Substitutions in a minibinder against a Spizellomyces DUF952 protein

The target is a DUF952 domain-containing protein from Spizellomyces: MSFKSSPPTTLYKILTVSEHEELQLKNLAFEPYWRGTSLDHTDGFIHLSNAKQAPIVADRFYQDQPEIVLLKIPYTLLQDSVKFELPCPPGASPEERLKLKEAESKEVENGESELFPHLYGELDLSAESLEWEIVNRTETGFKESMSRLKW

The starting minibinder has 65 residues: MARRRRARERRRIRQILKIIQFLLRRLQRPDLSPETAFRLLFLLEAALRALARVWRRRRRRRRRR

This is the structural model for those sequences.
Amino acid sequence: MSFKSSPPTTLYKILTVSEHEELQLKNLAFEPYWRGTSLDHTDGFIHLSNAKQAPIVADRFYQDQPEIVLLKIPYTLLQDSVKFELPCPPGASPEERLKLKEAESKEVENGESELFPHLYGELDLSAESLEWEIVNRTETGFKESMSRLKW
Amino acid sequence: MARRRRARERRRIRQILKIIQFLLRRLQRPDLSPETAFRLLFLLEAALRALARVWRRRRRRRRRR
């Protein structure tokens, strides 16, 4: 894996409050290997975001939530299991998937801005460097509350 | 070794206390359904048990010394 920009230090997972409650039940029960949300299970990987993507994702898909939870995940915990990929529509044909993989190569050459981190594997909830915070929606959405995320 | 273990224990305690604080805030919402309240109380019990386990491990180690 090569990066045109600096590699991220942190990747982010956005959760609804209910999803976070379910995650913490596993953590508290000493079942620390988390396989993601229902959507993540459907897609076969855990959807993550980098620091620039996370506020955009929150505003686009979580506007009906008065608050969300942001998991902050050190990249060093994930680097061997994360692939940076273009979003794939559900039900894509093999031909569409191949075209998407070709487009990913061009996006790497063009600066990586459209590639999303996908975690193929589990997240270890017991990792001491894993952090989370509650993020409240403001009048302008989530971008103000998420303006200082670490790369 | 003992320094790293104590640091891990302090972080675990802090993490559990953060979860408890979050749950208590949720339990105070005025639109709370009974179903949600029972779910939150179940989680709170789990958090308190997890916290007690950390302190019991610390107590057992001190006795051996």
């Amino acid at each position: 894996m090569s990066f045109k920009s600096s590699p991220p230090t942190t990747l982010y997972k956005i959760l609804t409050v209910s999803e976070h409650e379910e995650l913490q039940l596993k953590n508290l029960a000493f079942e620390p290997y988390w396989r993601g949300t229902s959507l993540d299970h459907t897609d076969g990987f855990i959807h993550l975001s980098n620091a620039k993507q996370a506020p955009i994702v929150a505003d686009r898909f979580y506007q009906d939530q008065p608050e969300i939870v942001l998991l902050k995940i050190p990249y060093t915990l994930l680097q061997d299991s994360v692939k940076f990929e273009l979003p794939c529509p559900p039900g894509a044909s093999p031909e569409e998937r191949l075209k998407l993989k070709e487009a990913e190569s061009k996006e790497v050459e063009n600066g990586e801005s459209e590639l999303f981190p996908h975690l193929y594997g589990e997240l270890d909830l017991s990792a001491e460097s894993l952090e989370w915070e509650i993020v409240n929606r403001t009048e302008t959405g989530f971008k103000e509350s998420m303006s200082r995320l670490k790369w | 070794m003992a320094r790293r273990r104590r640091a891990r224990e302090r972080r675990r305690i802090r993490q559990i206390l953060k979860i408890i604080q979050f749950l208590l805030r949720r339990l105070q919402r005025p639109d709370l359904s009974p179903e949600t309240a029972f779910r939150l109380l179940f989680l709170l019990e789990a958090a308190l048990r997890a916290l007690a386990r950390v302190w019991r491990r610390r107590r057992r180690r001190r006795r051996r010394r």

All structures and effects on binding described here are computed predictions, not laboratory measurements.

F22L/R39K is expected to weaken binding. In the starting binder, F22 on helix 1 lies against target V17, H20, E21, W132 and I134, while R39 on helix 2 forms a salt bridge with target E21. The mutant cannot be placed reliably. Leucine may cover this broad patch less well than a ring, though the lysine could also contribute.

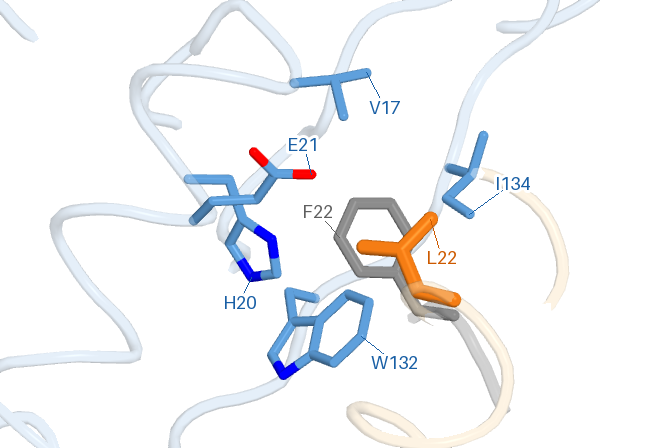
F22L beside target V17, H20, E21, W132 and I134, with the old side chain gray, the new one orange and target residues blue. Dashes in these pictures mark polar contacts in a single prediction; the text goes by what most predictions agree on, which may be fewer bonds.

Carrying K18E/A47F, the binder is predicted to bind far worse than the parent sequence, still the starting design, and has no dependable pose. Binder K18 normally rests on target W132 and hydrogen-bonds to its backbone, while binder A47 meets target L28. Glutamate is unlikely to keep that bond, and phenylalanine may be too bulky for the alanine's space.

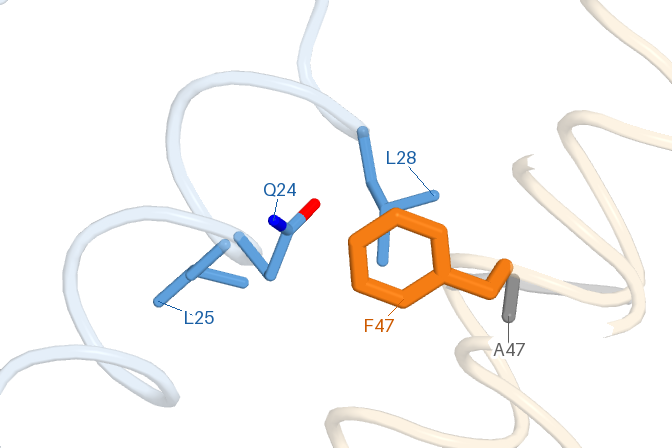
A47F overlaid on the parent pose, with target Q24, L25 and L28.

In the F22L/R25Y mutant, modelled binding is weaker than in the parent sequence. The binder again loses its ring at 22, now along with the charge that pairs R25 with target E67. The docking is too uncertain to show which loss matters more.

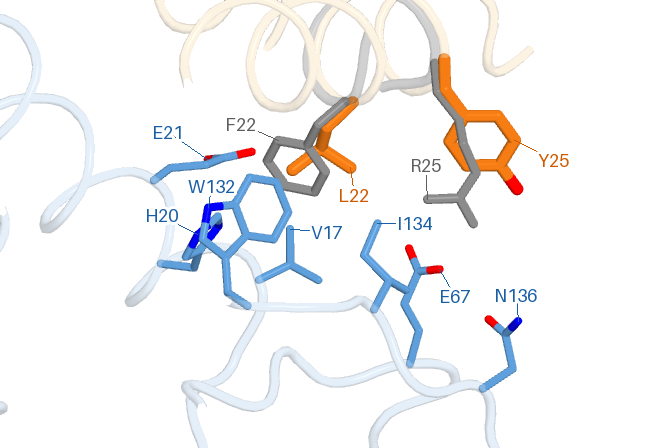
F22L/R25Y with target V17, H20, E21, E67, W132 and I134.

Applied to this binder, F22E/R39W is predicted to be strongly detrimental. No convincing complex emerges, plausibly because an acid now faces a largely hydrophobic patch beside target E21, while tryptophan cannot replace the binder's R39 salt bridge to that glutamate.

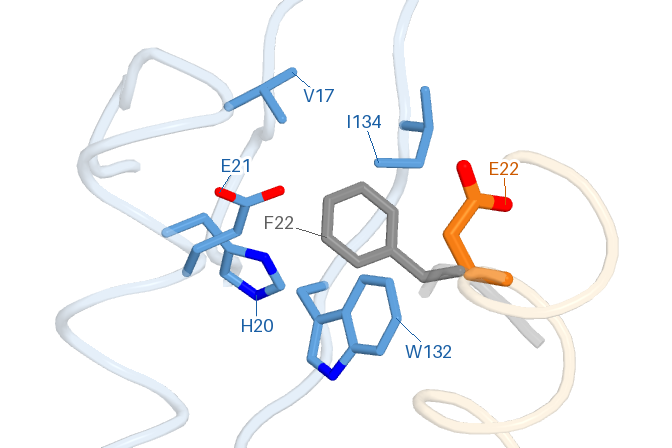
F22E with target V17, H20, E21, W132 and I134.

Q15F/L40P is expected to reduce affinity. Binder Q15 only grazes the target, whereas F15 settles against target N27, P32, L125 and S126. However, binder R11 loses its salt bridge to target E128, and binder K18 shifts its hydrogen bond from target W132 to L130. Binder position 40 stays peripheral, but proline there may distort helix 2.

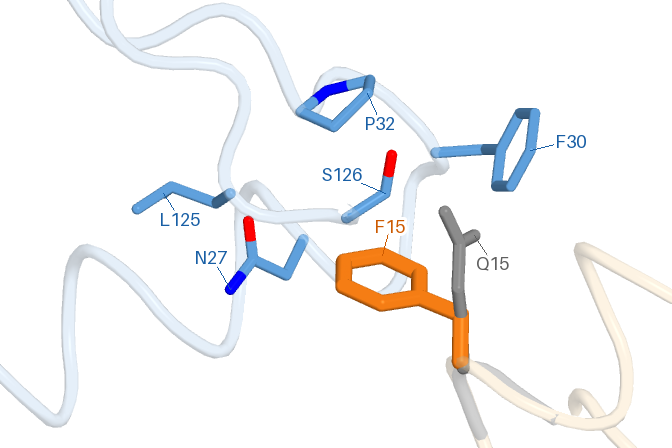
Q15F with target N27, P32, L125 and S126, the old binder overlaid on the new pose.

With R12Y/A50W, predicted binding is severely impaired, and the pose is unresolved. The binder gives up the arginine that hydrogen-bonds to target N27, and its A50, at the edge of target L28, becomes a tryptophan that may crowd the surface.

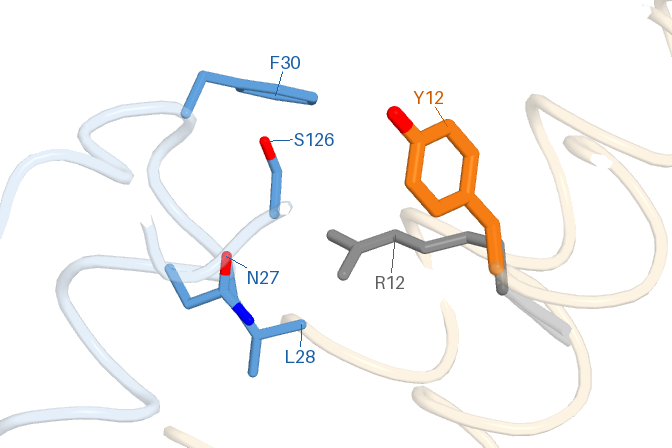
R12Y with target N27, L28, F30 and S126.

The K18I/R57Q mutant has a weaker computed hold on the target than the parent sequence. Isoleucine lacks the lysine's reach and amino group, and binder I18 only brushes target E128 instead of engaging W132. On binder helix 2, Q57 loses the arginine's marginal contact with target F30.

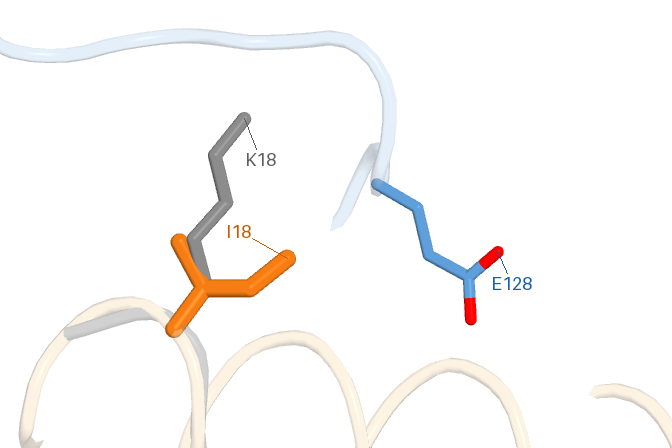
K18I with target E128, the old binder overlaid on the new pose.

A7R/R11H is predicted to benefit binding and is carried forward in the parent sequence. The salt bridge to target E128 moves one helical turn, from binder position 11 to the previously unengaged position 7, while H11 still leans on the glutamate. Binder Q15 also gains a hydrogen bond to the target L125 backbone. Sharing E128 between two side chains may suit this target loop better.

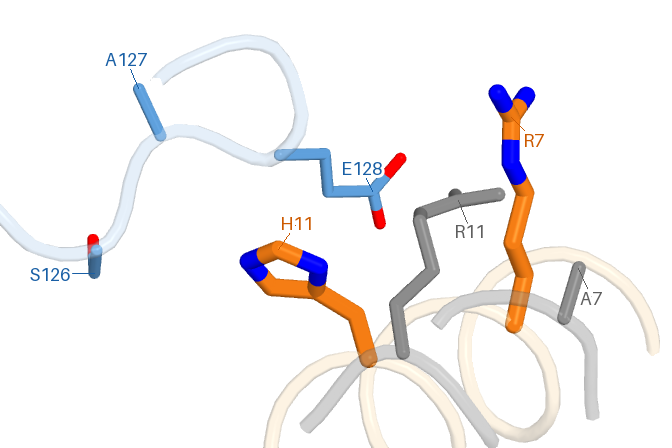
A7R/R11H with target S126, A127 and E128.

I19T/A47L is expected to weaken binding sharply, leaving no trustworthy pose. In the parent sequence, binder I19 lies against target Q24 and L28, and binder A47 meets the same leucine from helix 2. Threonine offers less hydrophobic surface, and leucine at 47 may overfill a tight space.

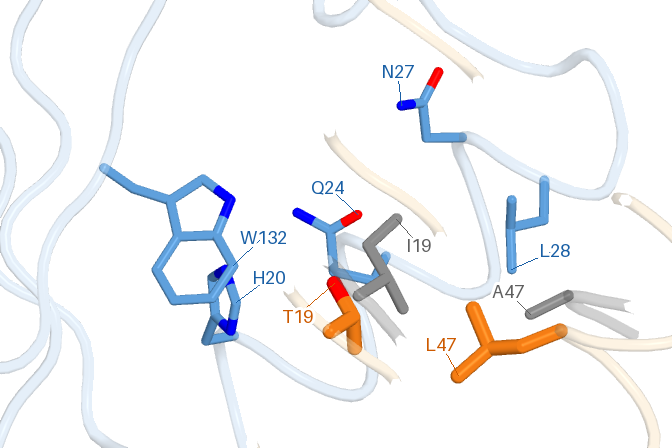
I19T/A47L with target H20, Q24, N27, L28 and W132.

Carrying R12E/I19A, the binder falls far below the parent sequence in predicted binding and cannot be docked with confidence. Its R12 had hydrogen-bonded to both the side chain and backbone of target N27. Glutamate lacks arginine's donor groups, and alanine at 19 probably leaves a gap over target Q24 and L28.

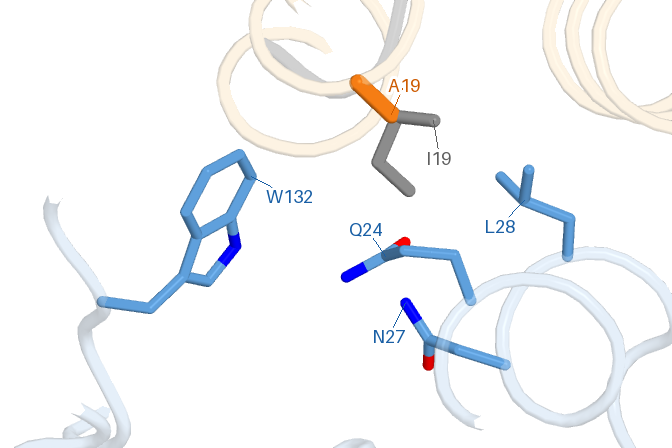
I19A with target Q24, N27, L28 and W132.

In the F22Y/A46Q mutant, modelled binding is stronger, and both substitutions join the parent sequence. Binder Y22 keeps a ring against target W132 and I134 and adds a hydrogen bond to target E21. Binder Q46 reaches target L25, which alanine scarcely met. Either the hydroxyl or the added packing could account for the gain.

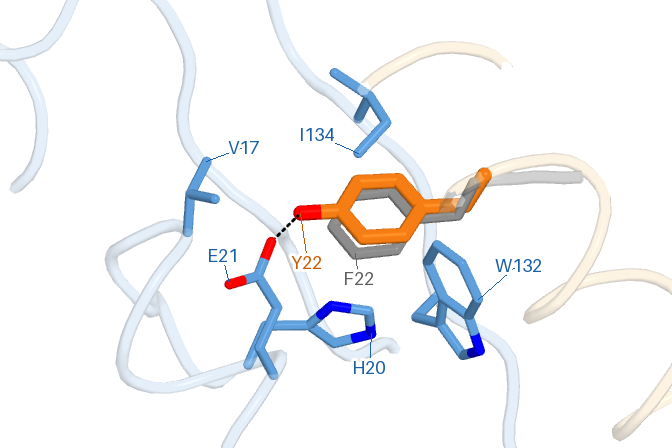
F22Y with target V17, H20, E21, W132 and I134.

On this new parent, R12V/Y22K is predicted to be very damaging, with no reliable pose. Valine cannot reproduce binder R12's hydrogen bonds to target N27, and a flexible, charged lysine is probably a poor substitute for the ring against target W132 and I134.

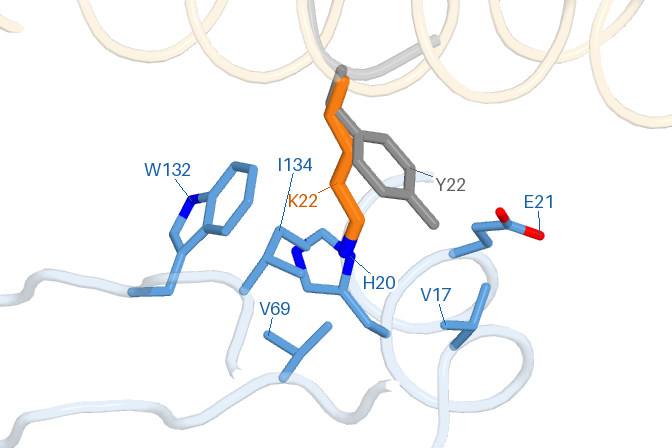
Y22K overlaid on the parent pose, with target V17, H20, E21, W132 and I134.

R12H/P30G is expected to lower affinity greatly. Binder H12 retains the arginine's contact with target F30 but not its hydrogen bonds to N27, and binder I19 comes away from target L28. Binder position 30 lies in a loop with no lasting target contact either way, so any effect of glycine is presumably indirect, perhaps through flexibility.

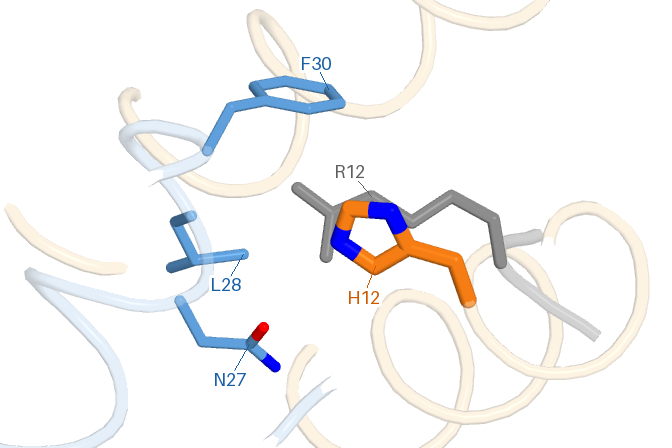
R12H, from R12H/P30G, with target N27, L28 and F30.

With R12H/F42Y, the binder's predicted affinity is below that of the parent sequence. Its Y42 sits on target L25 as phenylalanine did, while H12 again lacks the bonds to target N27, and binder I19 again leaves target L28. The repeated pattern points to histidine as the likely liability.

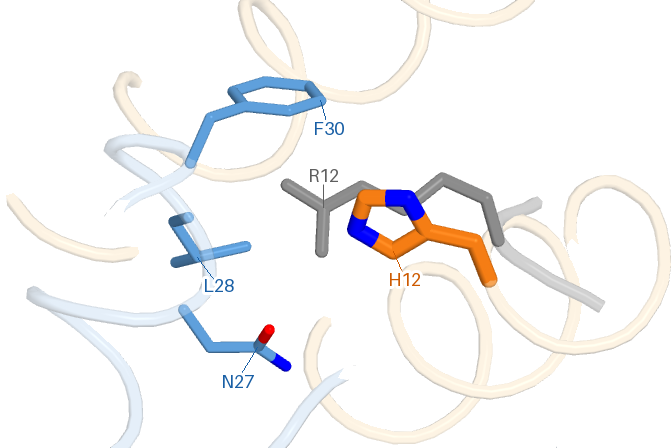
R12H, from R12H/F42Y, with target N27, L28 and F30.

In the L23A/F42Y mutant, computed binding is tighter, making it the parent sequence. Binder position 23 has no persistent target contact before or after, and the ring at 42 stays on target L25. Elsewhere, binder R12 gains a hydrogen bond to the target L28 backbone, and binder R26 meets target V17 and switches its salt bridge from E21 to E67. Contacts at the substituted positions do not explain the improvement.

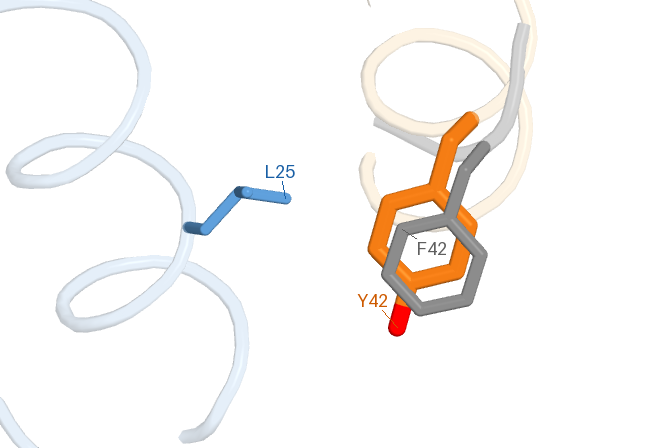
F42Y with target L25.

K18S/R39M is predicted to be detrimental. Serine at binder position 18 appears too short to maintain the packing and backbone hydrogen bond at target W132. The binder's neutral M39 gives up the salt bridge to target E21 and only skims L25. Binder R26 pairs with that glutamate again, apparently without making up the loss.

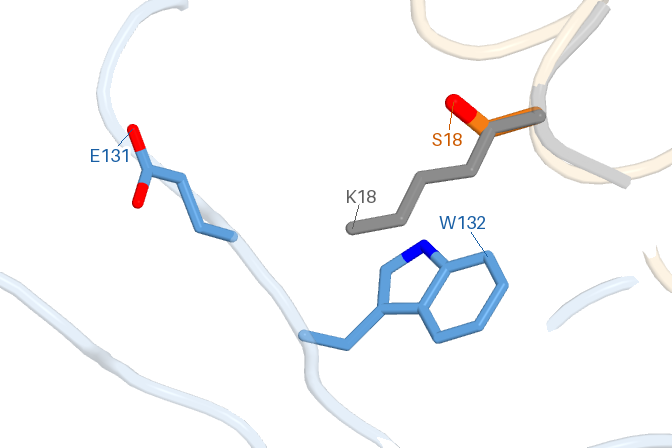
K18S with target E131 and W132.

I16P/R57F is expected to weaken binding severely. Binder P16 still touches target L28 as isoleucine did, but binder F57 loses the arginine's packing against target F30, and binder R12 loses its hydrogen bonds to target N27 and L28. Proline probably disturbs helix 1 just a turn from R12.

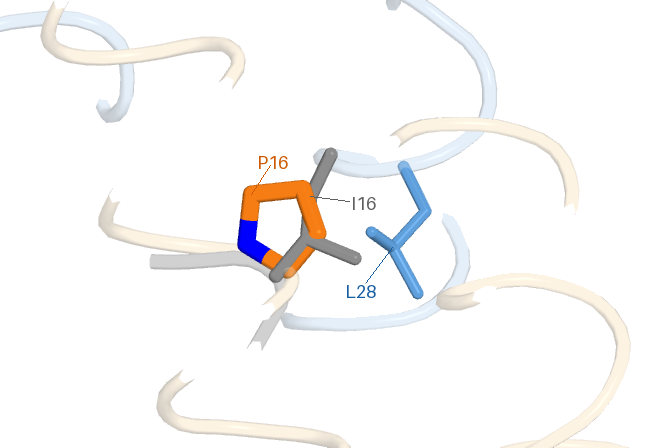
I16P with target L28.

Carrying I19Q/R39Q, the binder is predicted to bind much more weakly than the parent sequence, and its position on the target becomes uncertain. A polar amide replaces the isoleucine that covers target Q24 and L28, and a neutral one replaces the arginine paired with target E21, so both helices probably lose a foothold.

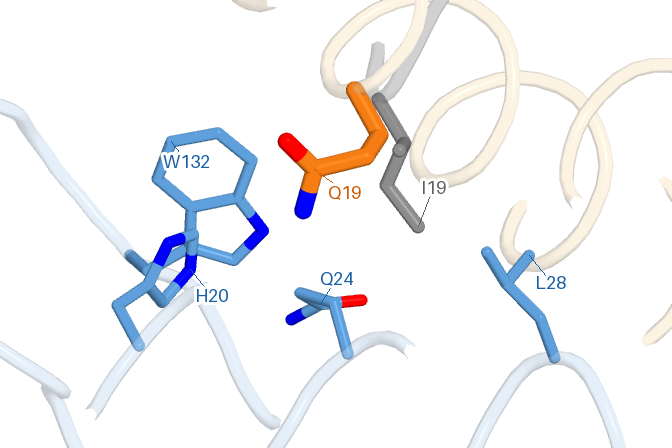
I19Q with target H20, Q24, L28 and W132.

In the R12A/R53W mutant, modelled binding is weaker than in the parent sequence. Binder A12 no longer engages target N27 or L28, and binder W53 trades a hydrogen bond to the target L28 backbone for packing against F30. That aromatic contact seems not to repay the lost polar bonds.

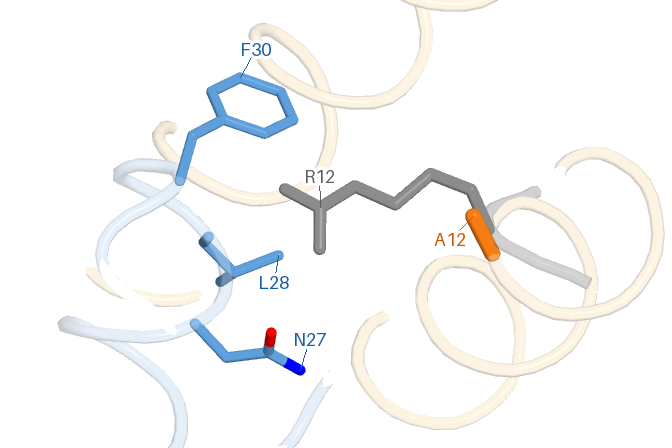
R12A with target N27, L28 and F30.

The best design overall carries A7R/R11H/F22Y/L23A/F42Y/A46Q, and with a confidently modelled interface it is predicted to bind far better than the starting binder: MARRRRRRERHRIRQILKIIQYALRRLQRPDLSPETAFRLLYLLEQALRALARVWRRRRRRRRRR

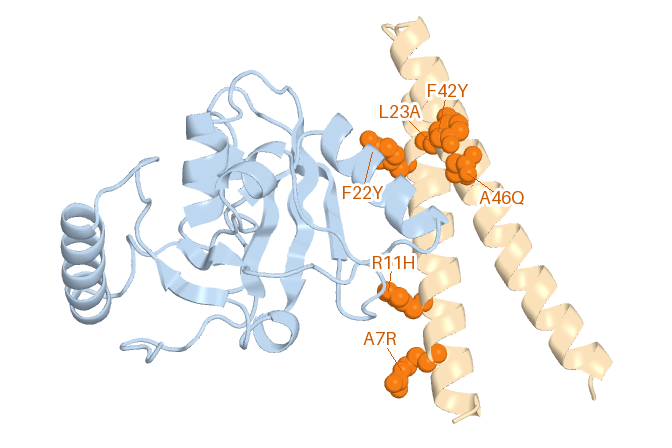
The final complex, with the target pale blue, the binder pale orange and the side chains that differ from the start as orange spheres.

Against this target, the predictions favor a binder whose first helix combines hydrophobic packing with long hydrogen-bond donors. That means an aromatic ring at 22 against target W132 and I134, with tyrosine also reaching target E21, and isoleucine at 19 over target Q24 and L28. Around these sit arginine at 12, bonded to target N27 and the L28 backbone, and lysine at 18 on target W132. Binder helix 2 covers target L25 with Y42, L43 and Q46, and fits small alanines at 47 and 50 against target L28. The target's acids are met by binder arginines: R7, supported by H11, at E128, R39 at E21, and R26 and R29 at E67.

The predictions disfavor replacing binder R12, K18 or R39, removing the ring at 22, putting a small or polar residue at 19, adding bulk at 47 or 50, and placing proline in either helix. Because every mutant carries two substitutions, these preferences are inferences, best supported where a pattern recurs, as at positions 12, 18, 19, 22 and 39.